Mutating a nanobody against a PAS domain S-box protein

The surface covered by this nanobody was a mostly helical patch, edged by loops, on a PAS domain S-box protein from a Gammaproteobacteria bacterium. It combined hydrophobic side chains with acidic and polar neighbours.

Target sequence: MNYSQEFENISDLIHNASVGIHFVNSDGIIIYANSTELEMLGYTEGEYIGHHTSEFQLEDHILCDMMTRLGQQETLKNYPAKVKAKQGVKYVLFNSTAYFKDEKFVHTRCFAADIYKPVYDAFVSHSEYFK

Starting nanobody: DVQLQESGGGLVQAGGSLRLSCAASGSIDSIFMIGWWRQAPGKEREFVARIFKGGSTKLADSVKGRFTISIDSAENTLALQMNRLKPEDTAVYYCFAHYFGDYWGQGTQVTVSS

Here is the predicted structure of the unmutated complex.
Amino acid sequence: MNYSQEFENISDLIHNASVGIHFVNSDGIIIYANSTELEMLGYTEGEYIGHHTSEFQLEDHILCDMMTRLGQQETLKNYPAKVKAKQGVKYVLFNSTAYFKDEKFVHTRCFAADIYKPVYDAFVSHSEYFK
Amino acid sequence: DVQLQESGGGLVQAGGSLRLSCAASGSIDSIFMIGWWRQAPGKEREFVARIFKGGSTKLADSVKGRFTISIDSAENTLALQMNRLKPEDTAVYYCFAHYFGDYWGQGTQVTVSS
Repeated sequence: MNYSQEFENISDLIHNASVGIHFVNSDGIIIYANSTELEMLGYTEGEYIGHHTSEFQLEDHILCDMMTRLGQQETLKNYPAKVKAKQGVKYVLFNSTAYFKDEKFVHTRCFAADIYKPVYDAFVSHSEYFK
Repeated sequence: DVQLQESGGGLVQAGGSLRLSCAASGSIDSIFMIGWWRQAPGKEREFVARIFKGGSTKLADSVKGRFTISIDSAENTLALQMNRLKPEDTAVYYCFAHYFGDYWGQGTQVTVSS
């Protein structure tokens, strides 16, 4: 029995996931965000999609480090970051991969979990990304 | 590795203009972030301007409206056009790139006389 045909459409699965999901293309533009990401950050689609991801990251060097690692096909696992939500700073853990086609970077697959500041601080303290 | 070489620094009177260039050893269009930082005597190095891949720019508040940052893809250079220069703009200006790590140029001196 082939069970791969027994679950919902993948785009619906991603859109309805309980964690935030967004994709960033090679120019740094957010090309997709699911409903959970938009609700978590307080943005409308028009305020978020089509905008450069640097508008929502507080720390340029963190954004650069993440995008560099993803461009090298590294998986980001529990990468702690600060993001600019509409009503203030939010703390997130990113779990991200990159989609490549014909050996060219196409876009990120970024999963964002909203976390409390003390959890963020703990991940920063123990992070292998911030030696 | 990315090698960065600045040029265009010098002495200029207050109110004058200078254009700094930064030549990159690899394709500048492949660098995720490139920009300018400066360091005045006795001060910490401070942000001036940067461009992300895709064209998103940011300038420090102290230089907004006077400085313009741009990339010339054909010449493979980053430029900083500095207008209405003030004595407080006197500093060593460093080209900075983020591309598989942090890379700095050697710096170019800009001196603005009153």

All structures and effects on binding described here came from computational prediction, and none was measured in a laboratory. Residues are numbered sequentially along each chain, without an antibody numbering scheme.

At the start, the binder's CDR1 laid F32 against target L63, C64 and M67, and M33 against target D60 and C64. In CDR2, R50 formed a salt bridge with target D60, F52 lay across the patch, and K53 and S56 hydrogen bonded to target H52 and S54, respectively. From CDR3, H98 reached target C64 and T68, and F100 reached target T68 and Q72. Each new design was made from the best design so far and compared with it.

1. With F to Q at position 100, in CDR3, the nanobody was predicted to bind far more tightly than the starting design. The phenylalanine had rested on target T68 and Q72, which the glutamine only grazed, while binder K53 gained packing against target D27. A bulky aromatic ring may have suited this polar edge poorly. The mutation was carried forward.

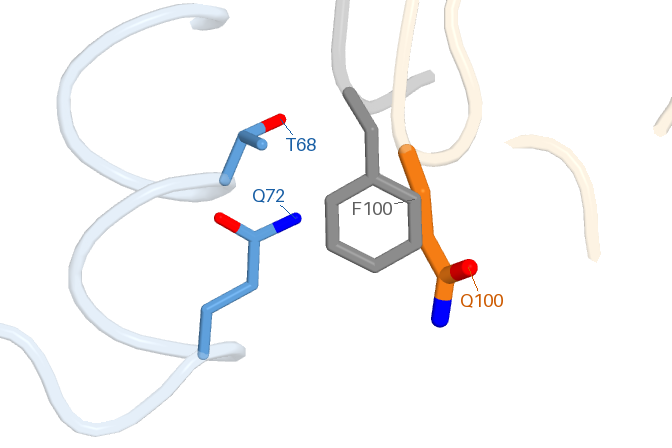
F to Q at position 100, with the old side chain in gray, the new one in orange, and target T68 and Q72 in blue. Dashes in these pictures mark polar contacts in a single prediction; the text follows the consensus of the predictions, so the two can differ.

2. For G to R at position 54 and Y to F at position 99, the predicted verdict was much weaker binding. Binder G54, in CDR2, had brushed target D27 and H52, whereas Y99, in CDR3, had no consistent partner. The variant could not be placed reliably on the target and was dropped. Arginine may have crowded a spot that suited glycine, but neither mutation was tested alone.

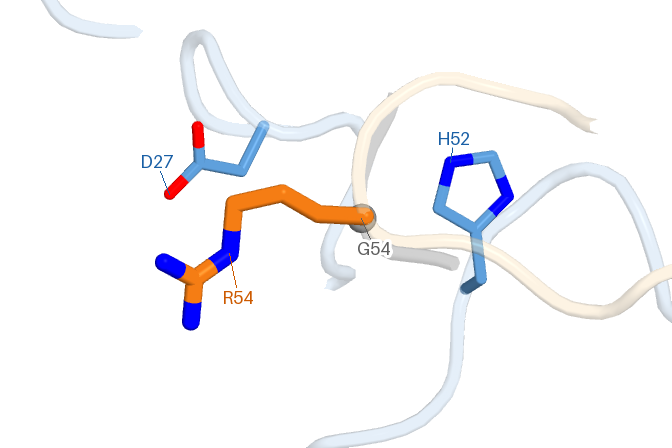
G to R at position 54, beside target D27 and H52.

3. K to R at position 53 with Y to L at position 99 gave, in short, worse expected binding. The arginine kept the contacts with target D27 and H52 and added a hydrogen bond to the backbone of target S26, but it lacked the lysine's salt bridge to D27. Binder L99 gained a backbone hydrogen bond to target T68. The new bonds perhaps failed to repay the lost charge pair, and neither mutation was kept.

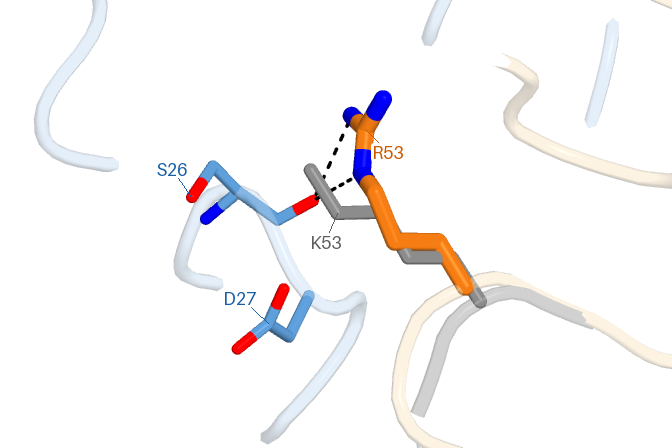
K to R at position 53, with target S26 and D27.

4. Against the best design so far, R to K at position 50 with F to L at position 52 lost heavily on predicted binding. In CDR2, R50 had paired with target D60, and F52 had covered target H52, S54, D60, L63 and C64. No dependable pose emerged. Charge and hydrophobicity were both preserved, which suggested that the arginine's reach, the ring's broad face, or both mattered.

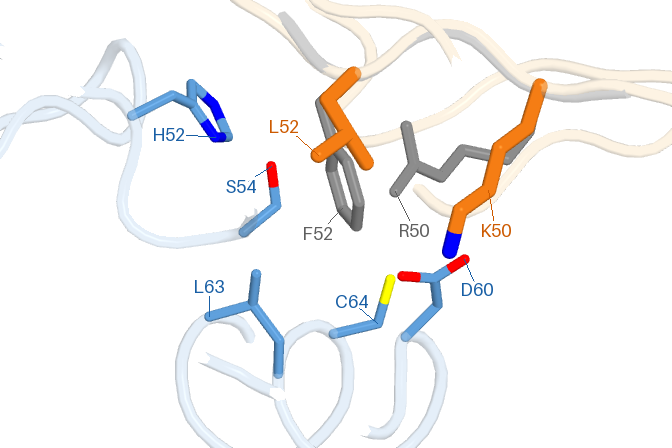
R to K at position 50 and F to L at position 52, overlaid on the earlier pose with target H52, S54, D60, L63 and C64.

5. The variant with F to V at position 32 and Q to N at position 100 was modelled as binding more tightly, and it became the best design so far. In CDR1, the valine held on to target C64 and M67 but gave up L63, while the asparagine still only skimmed target T68 and Q72. Binder F52 now reached target M67, and the backbone of binder Y99 bonded to target T68. Binder K53 lost its packing on target D27, and binder H98 its bond to the backbone of target C64. The smaller side chains may have let the loops settle differently, though the credit belonged to the pair.

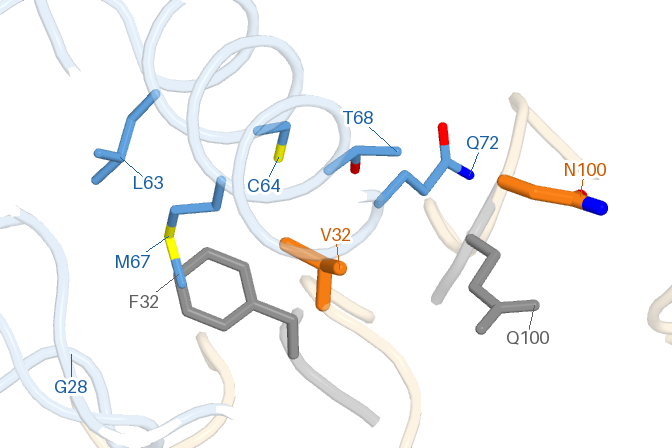
F to V at position 32 and Q to N at position 100, with target L63, C64, M67, T68 and Q72.

6. The verdict on K to N at position 58 was a large fall in computed binding. This CDR2 lysine had made only glancing contact with target D60, yet without it the complex had no well-defined arrangement. A long, positive side chain near that aspartate may have contributed more than the contact suggested, since electrostatic attraction acts at a distance. The binder kept K58.

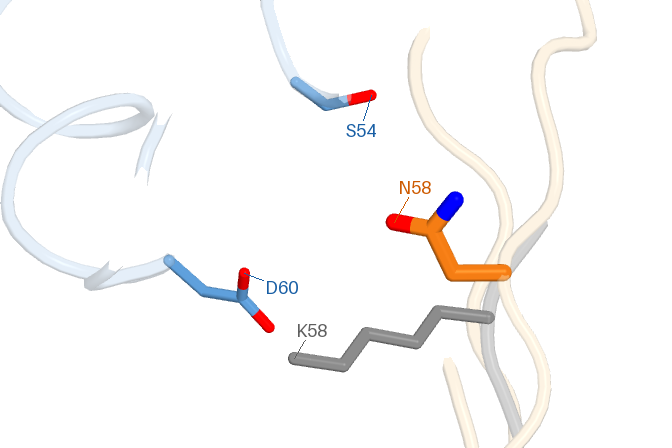
K to N at position 58, near target S54 and D60.

7. In brief, K to R at position 58 with H to N at position 98 was expected to bind far worse. Binder R58 formed a salt bridge with target D60 and bonded to the backbone of target S54. In CDR3, N98 matched the histidine's packing on target C64 and its hydrogen bond to T68. Binder N100 gained a bond to target Q72, while binder Y99 lost its bond to T68. These mostly favorable-looking contacts did not explain the loss, and the design was set aside.

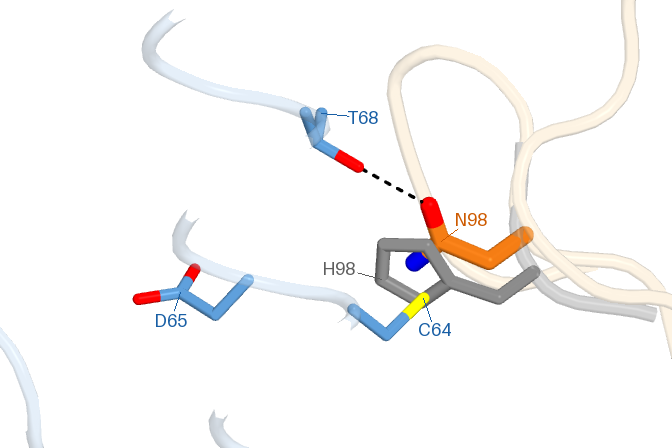
H to N at position 98, with target C64, D65 and T68.

8. Set against the best design so far, M to L at position 33 with R to L at position 50 fell far behind in predicted binding. Binder M33 had leaned on target C64, and the variant's position on the target was uncertain. Leucine could not replace the salt bridge from binder R50 to target D60, although either mutation could have done the damage.

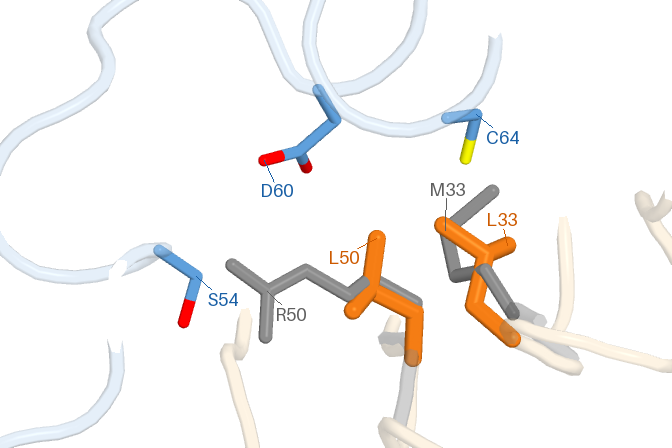
M to L at position 33 and R to L at position 50, overlaid on the earlier pose with target S54, D60 and C64.

9. With M to D at position 33 and N to K at position 100, the modelled complex was far weaker and had no reliable pose. The binder's methionine had touched target C64, and its asparagine had lain at the fringe of target T68 and Q72. A carboxylate would plausibly be unwelcome beside the cysteine and near acidic target D60, but the lysine's share was unknown. Both mutations were discarded.

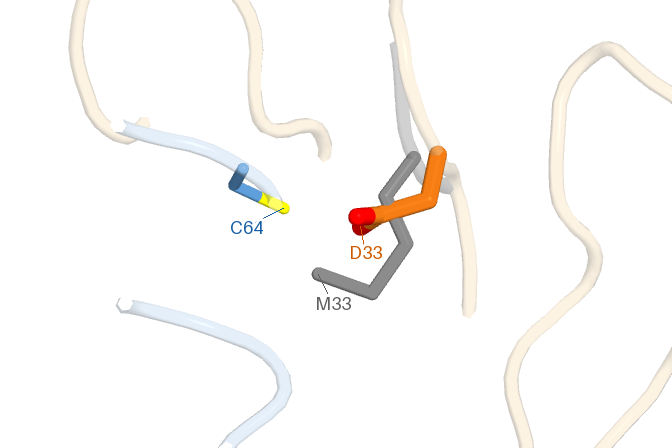
M to D at position 33, overlaid on the earlier pose beside target C64.

10. For M to L at position 33 alone, predicted binding worsened greatly. Leucine packed against target C64 just as methionine had, so the contacts offered no explanation. Possibly the site needed methionine's flexible, unbranched shape. M33 stayed, and the result showed that the loss in design 8 could not simply be blamed on removing binder R50.

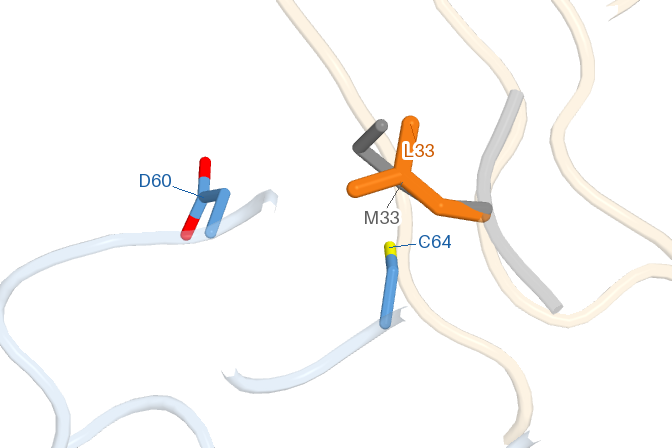
M to L at position 33, with target D60 and C64.

11. G to H at position 54 with K to Y at position 58 came down to much poorer expected binding. The original CDR2 residues had lightly touched target D27 and D60, respectively, and the variant found no convincing placement. As in designs 2 and 6, filling the glycine's space or removing the charge could have been responsible. Neither mutation went forward.

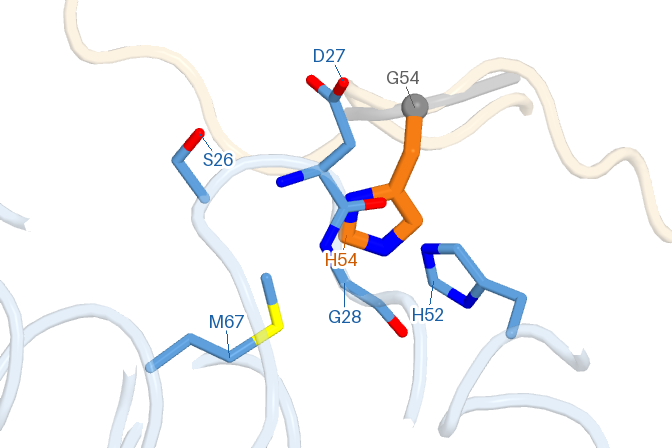
G to H at position 54, overlaid on the earlier pose with target S26, D27, G28, H52 and M67.

12. Compared with the best design so far, R to L at position 50 with F to S at position 52 lost by a wide margin in computed binding. The new contacts could not be assigned. Leucine had no charge to offer target D60, and serine was presumably too small and polar to replace a ring spanning the patch from target H52 to M67.

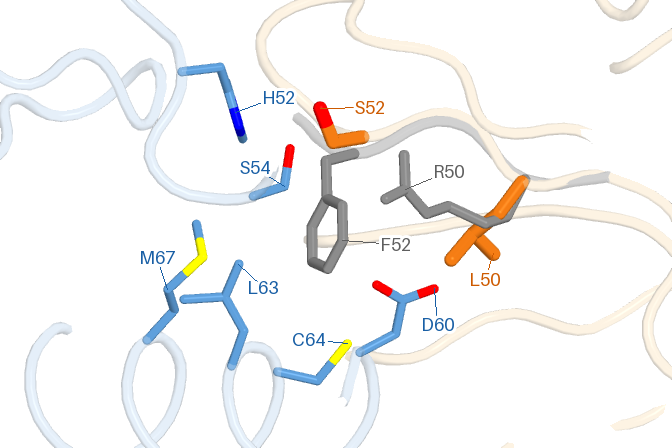
R to L at position 50 and F to S at position 52, overlaid on the earlier pose with target H52, S54, D60, L63, C64 and M67.

13. The nanobody carrying R to N at position 50 and S to L at position 56 was predicted to bind far less tightly. Binder S56 had sat against target H52 and hydrogen bonded to target S54. The pose became uncertain, perhaps because the pair removed both that hydroxyl and the charge facing target D60. It was not retained.

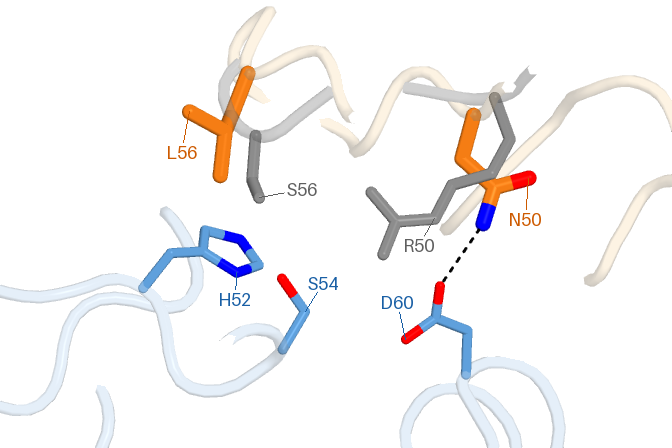
R to N at position 50 and S to L at position 56, with target H52, S54 and D60.

14. On M to L at position 33 with F to N at position 52, the computed verdict was much worse binding, without a trustworthy pose. Both original residues had packed on target C64. The leucine had already been costly alone, so the effect of trading the ring for a small amide could not be separated. The best design so far stood.

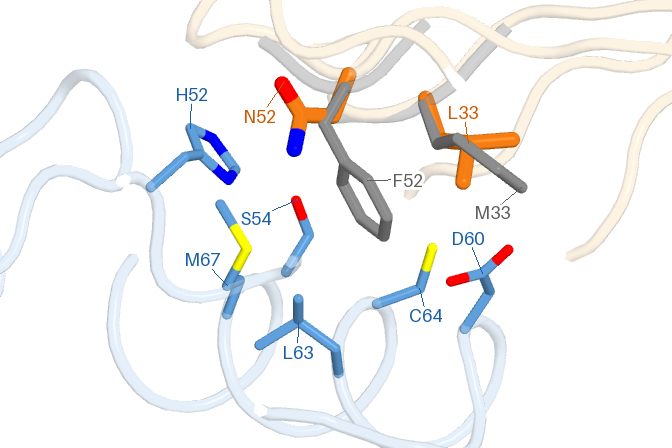
M to L at position 33 and F to N at position 52, overlaid on the earlier pose with target H52, S54, D60, L63, C64 and M67.

15. The upshot of M to W at position 33 with G to N at position 54 was far weaker predicted binding. No clear binding mode remained, and the pair was dropped. Tryptophan may have overfilled the methionine's place against target C64, or asparagine may have disturbed the binder's loop near target D27.

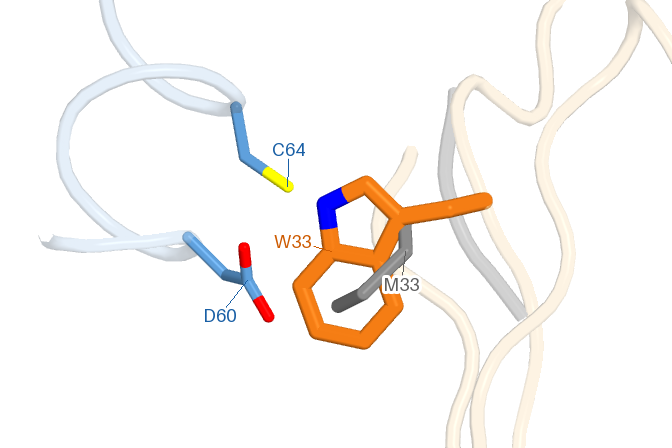
M to W at position 33, overlaid on the earlier pose with target D60 and C64.

16. Against the best design so far, F to H at position 52 with S to Y at position 56 lost badly on modelled binding. The geometry was too uncertain to read. Histidine offered a more polar ring to target L63, C64 and M67, while tyrosine was probably too long to reproduce the serine's bond to target S54. Either could have hurt.

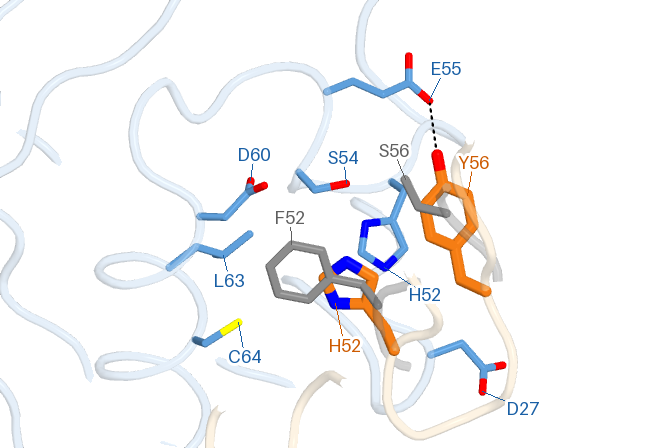
F to H at position 52 and S to Y at position 56, with target H52, S54, D60, L63 and C64.

17. With V to L at position 32 and N to L at position 100, the complex was predicted to be tighter, and both mutations were kept. Binder L32 retained the valine's contacts with target C64 and M67, and binder L100 packed against target Q72, which the asparagine had scarcely reached. Binder F52 lost its contact with target M67, and binder Y99 its backbone bond to target T68. Better aliphatic packing may have outweighed those losses, though neither leucine was tested separately.

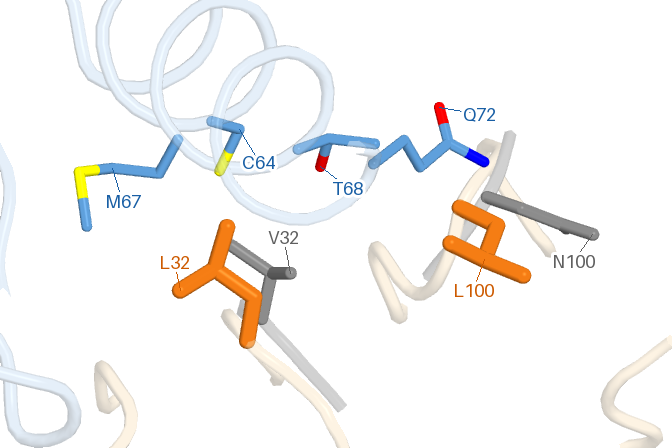
V to L at position 32 and N to L at position 100, with target C64, M67, T68 and Q72.

18. For K to S at position 53 with L to N at position 100, the verdict was a steep drop in predicted binding. Serine preserved the backbone hydrogen bond to target H52, while asparagine went back to grazing target T68 and Q72. Lost leucine packing, the removal of a positive charge near target D27, or both could have contributed. The pair was rejected.

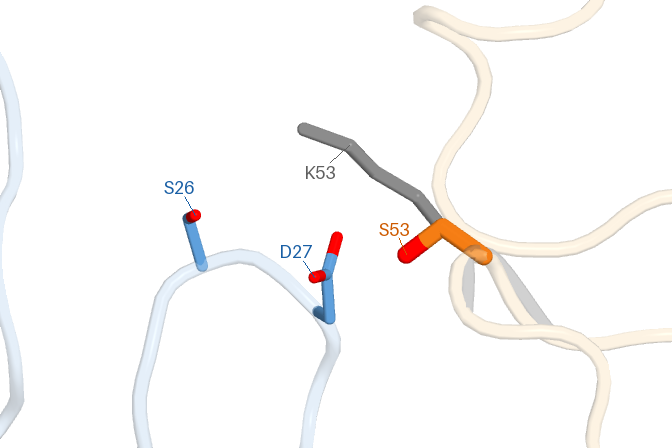
K to S at position 53, with target S26 and D27.

The best design overall was design 17, which had a confidently modelled interface and was predicted to bind far better than the start. It differed from the starting nanobody only by F to L at positions 32 and 100.

Final sequence: DVQLQESGGGLVQAGGSLRLSCAASGSIDSILMIGWWRQAPGKEREFVARIFKGGSTKLADSVKGRFTISIDSAENTLALQMNRLKPEDTAVYYCFAHYLGDYWGQGTQVTVSS

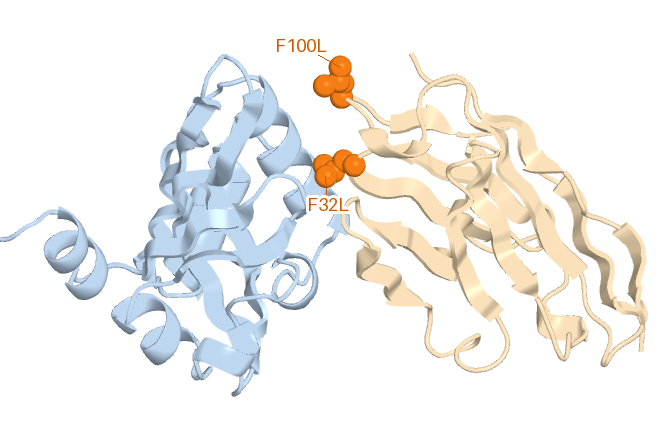
The whole final complex, with the target in pale blue, the binder in pale orange, and the side chains that differ from the start as orange spheres.

The predictions favored a binder whose CDR2 set R50 against target D60, spread the aromatic F52 over target H52, S54, D60, L63 and C64, and offered the small hydroxyl of S56 to target S54. Binder K53 bonded through its backbone to target H52, and binder H98 met target C64 and T68. These residues, like binder G54, were changed only in paired mutations, so their individual importance remained an inference. The evidence was firmer for the binder's flexible M33 on target C64 and its positive K58 near target D60, where single mutations were very costly.

The room for improvement lay at binder position 32, over target C64 and M67, and at position 100, beside target Q72, where the predictions favored a pair of medium-sized aliphatic side chains. They argued against phenylalanine at position 100, against replacing M33 even with leucine, and against designs that stripped CDR2 of positive charge, replaced its phenylalanine or enlarged its small residues.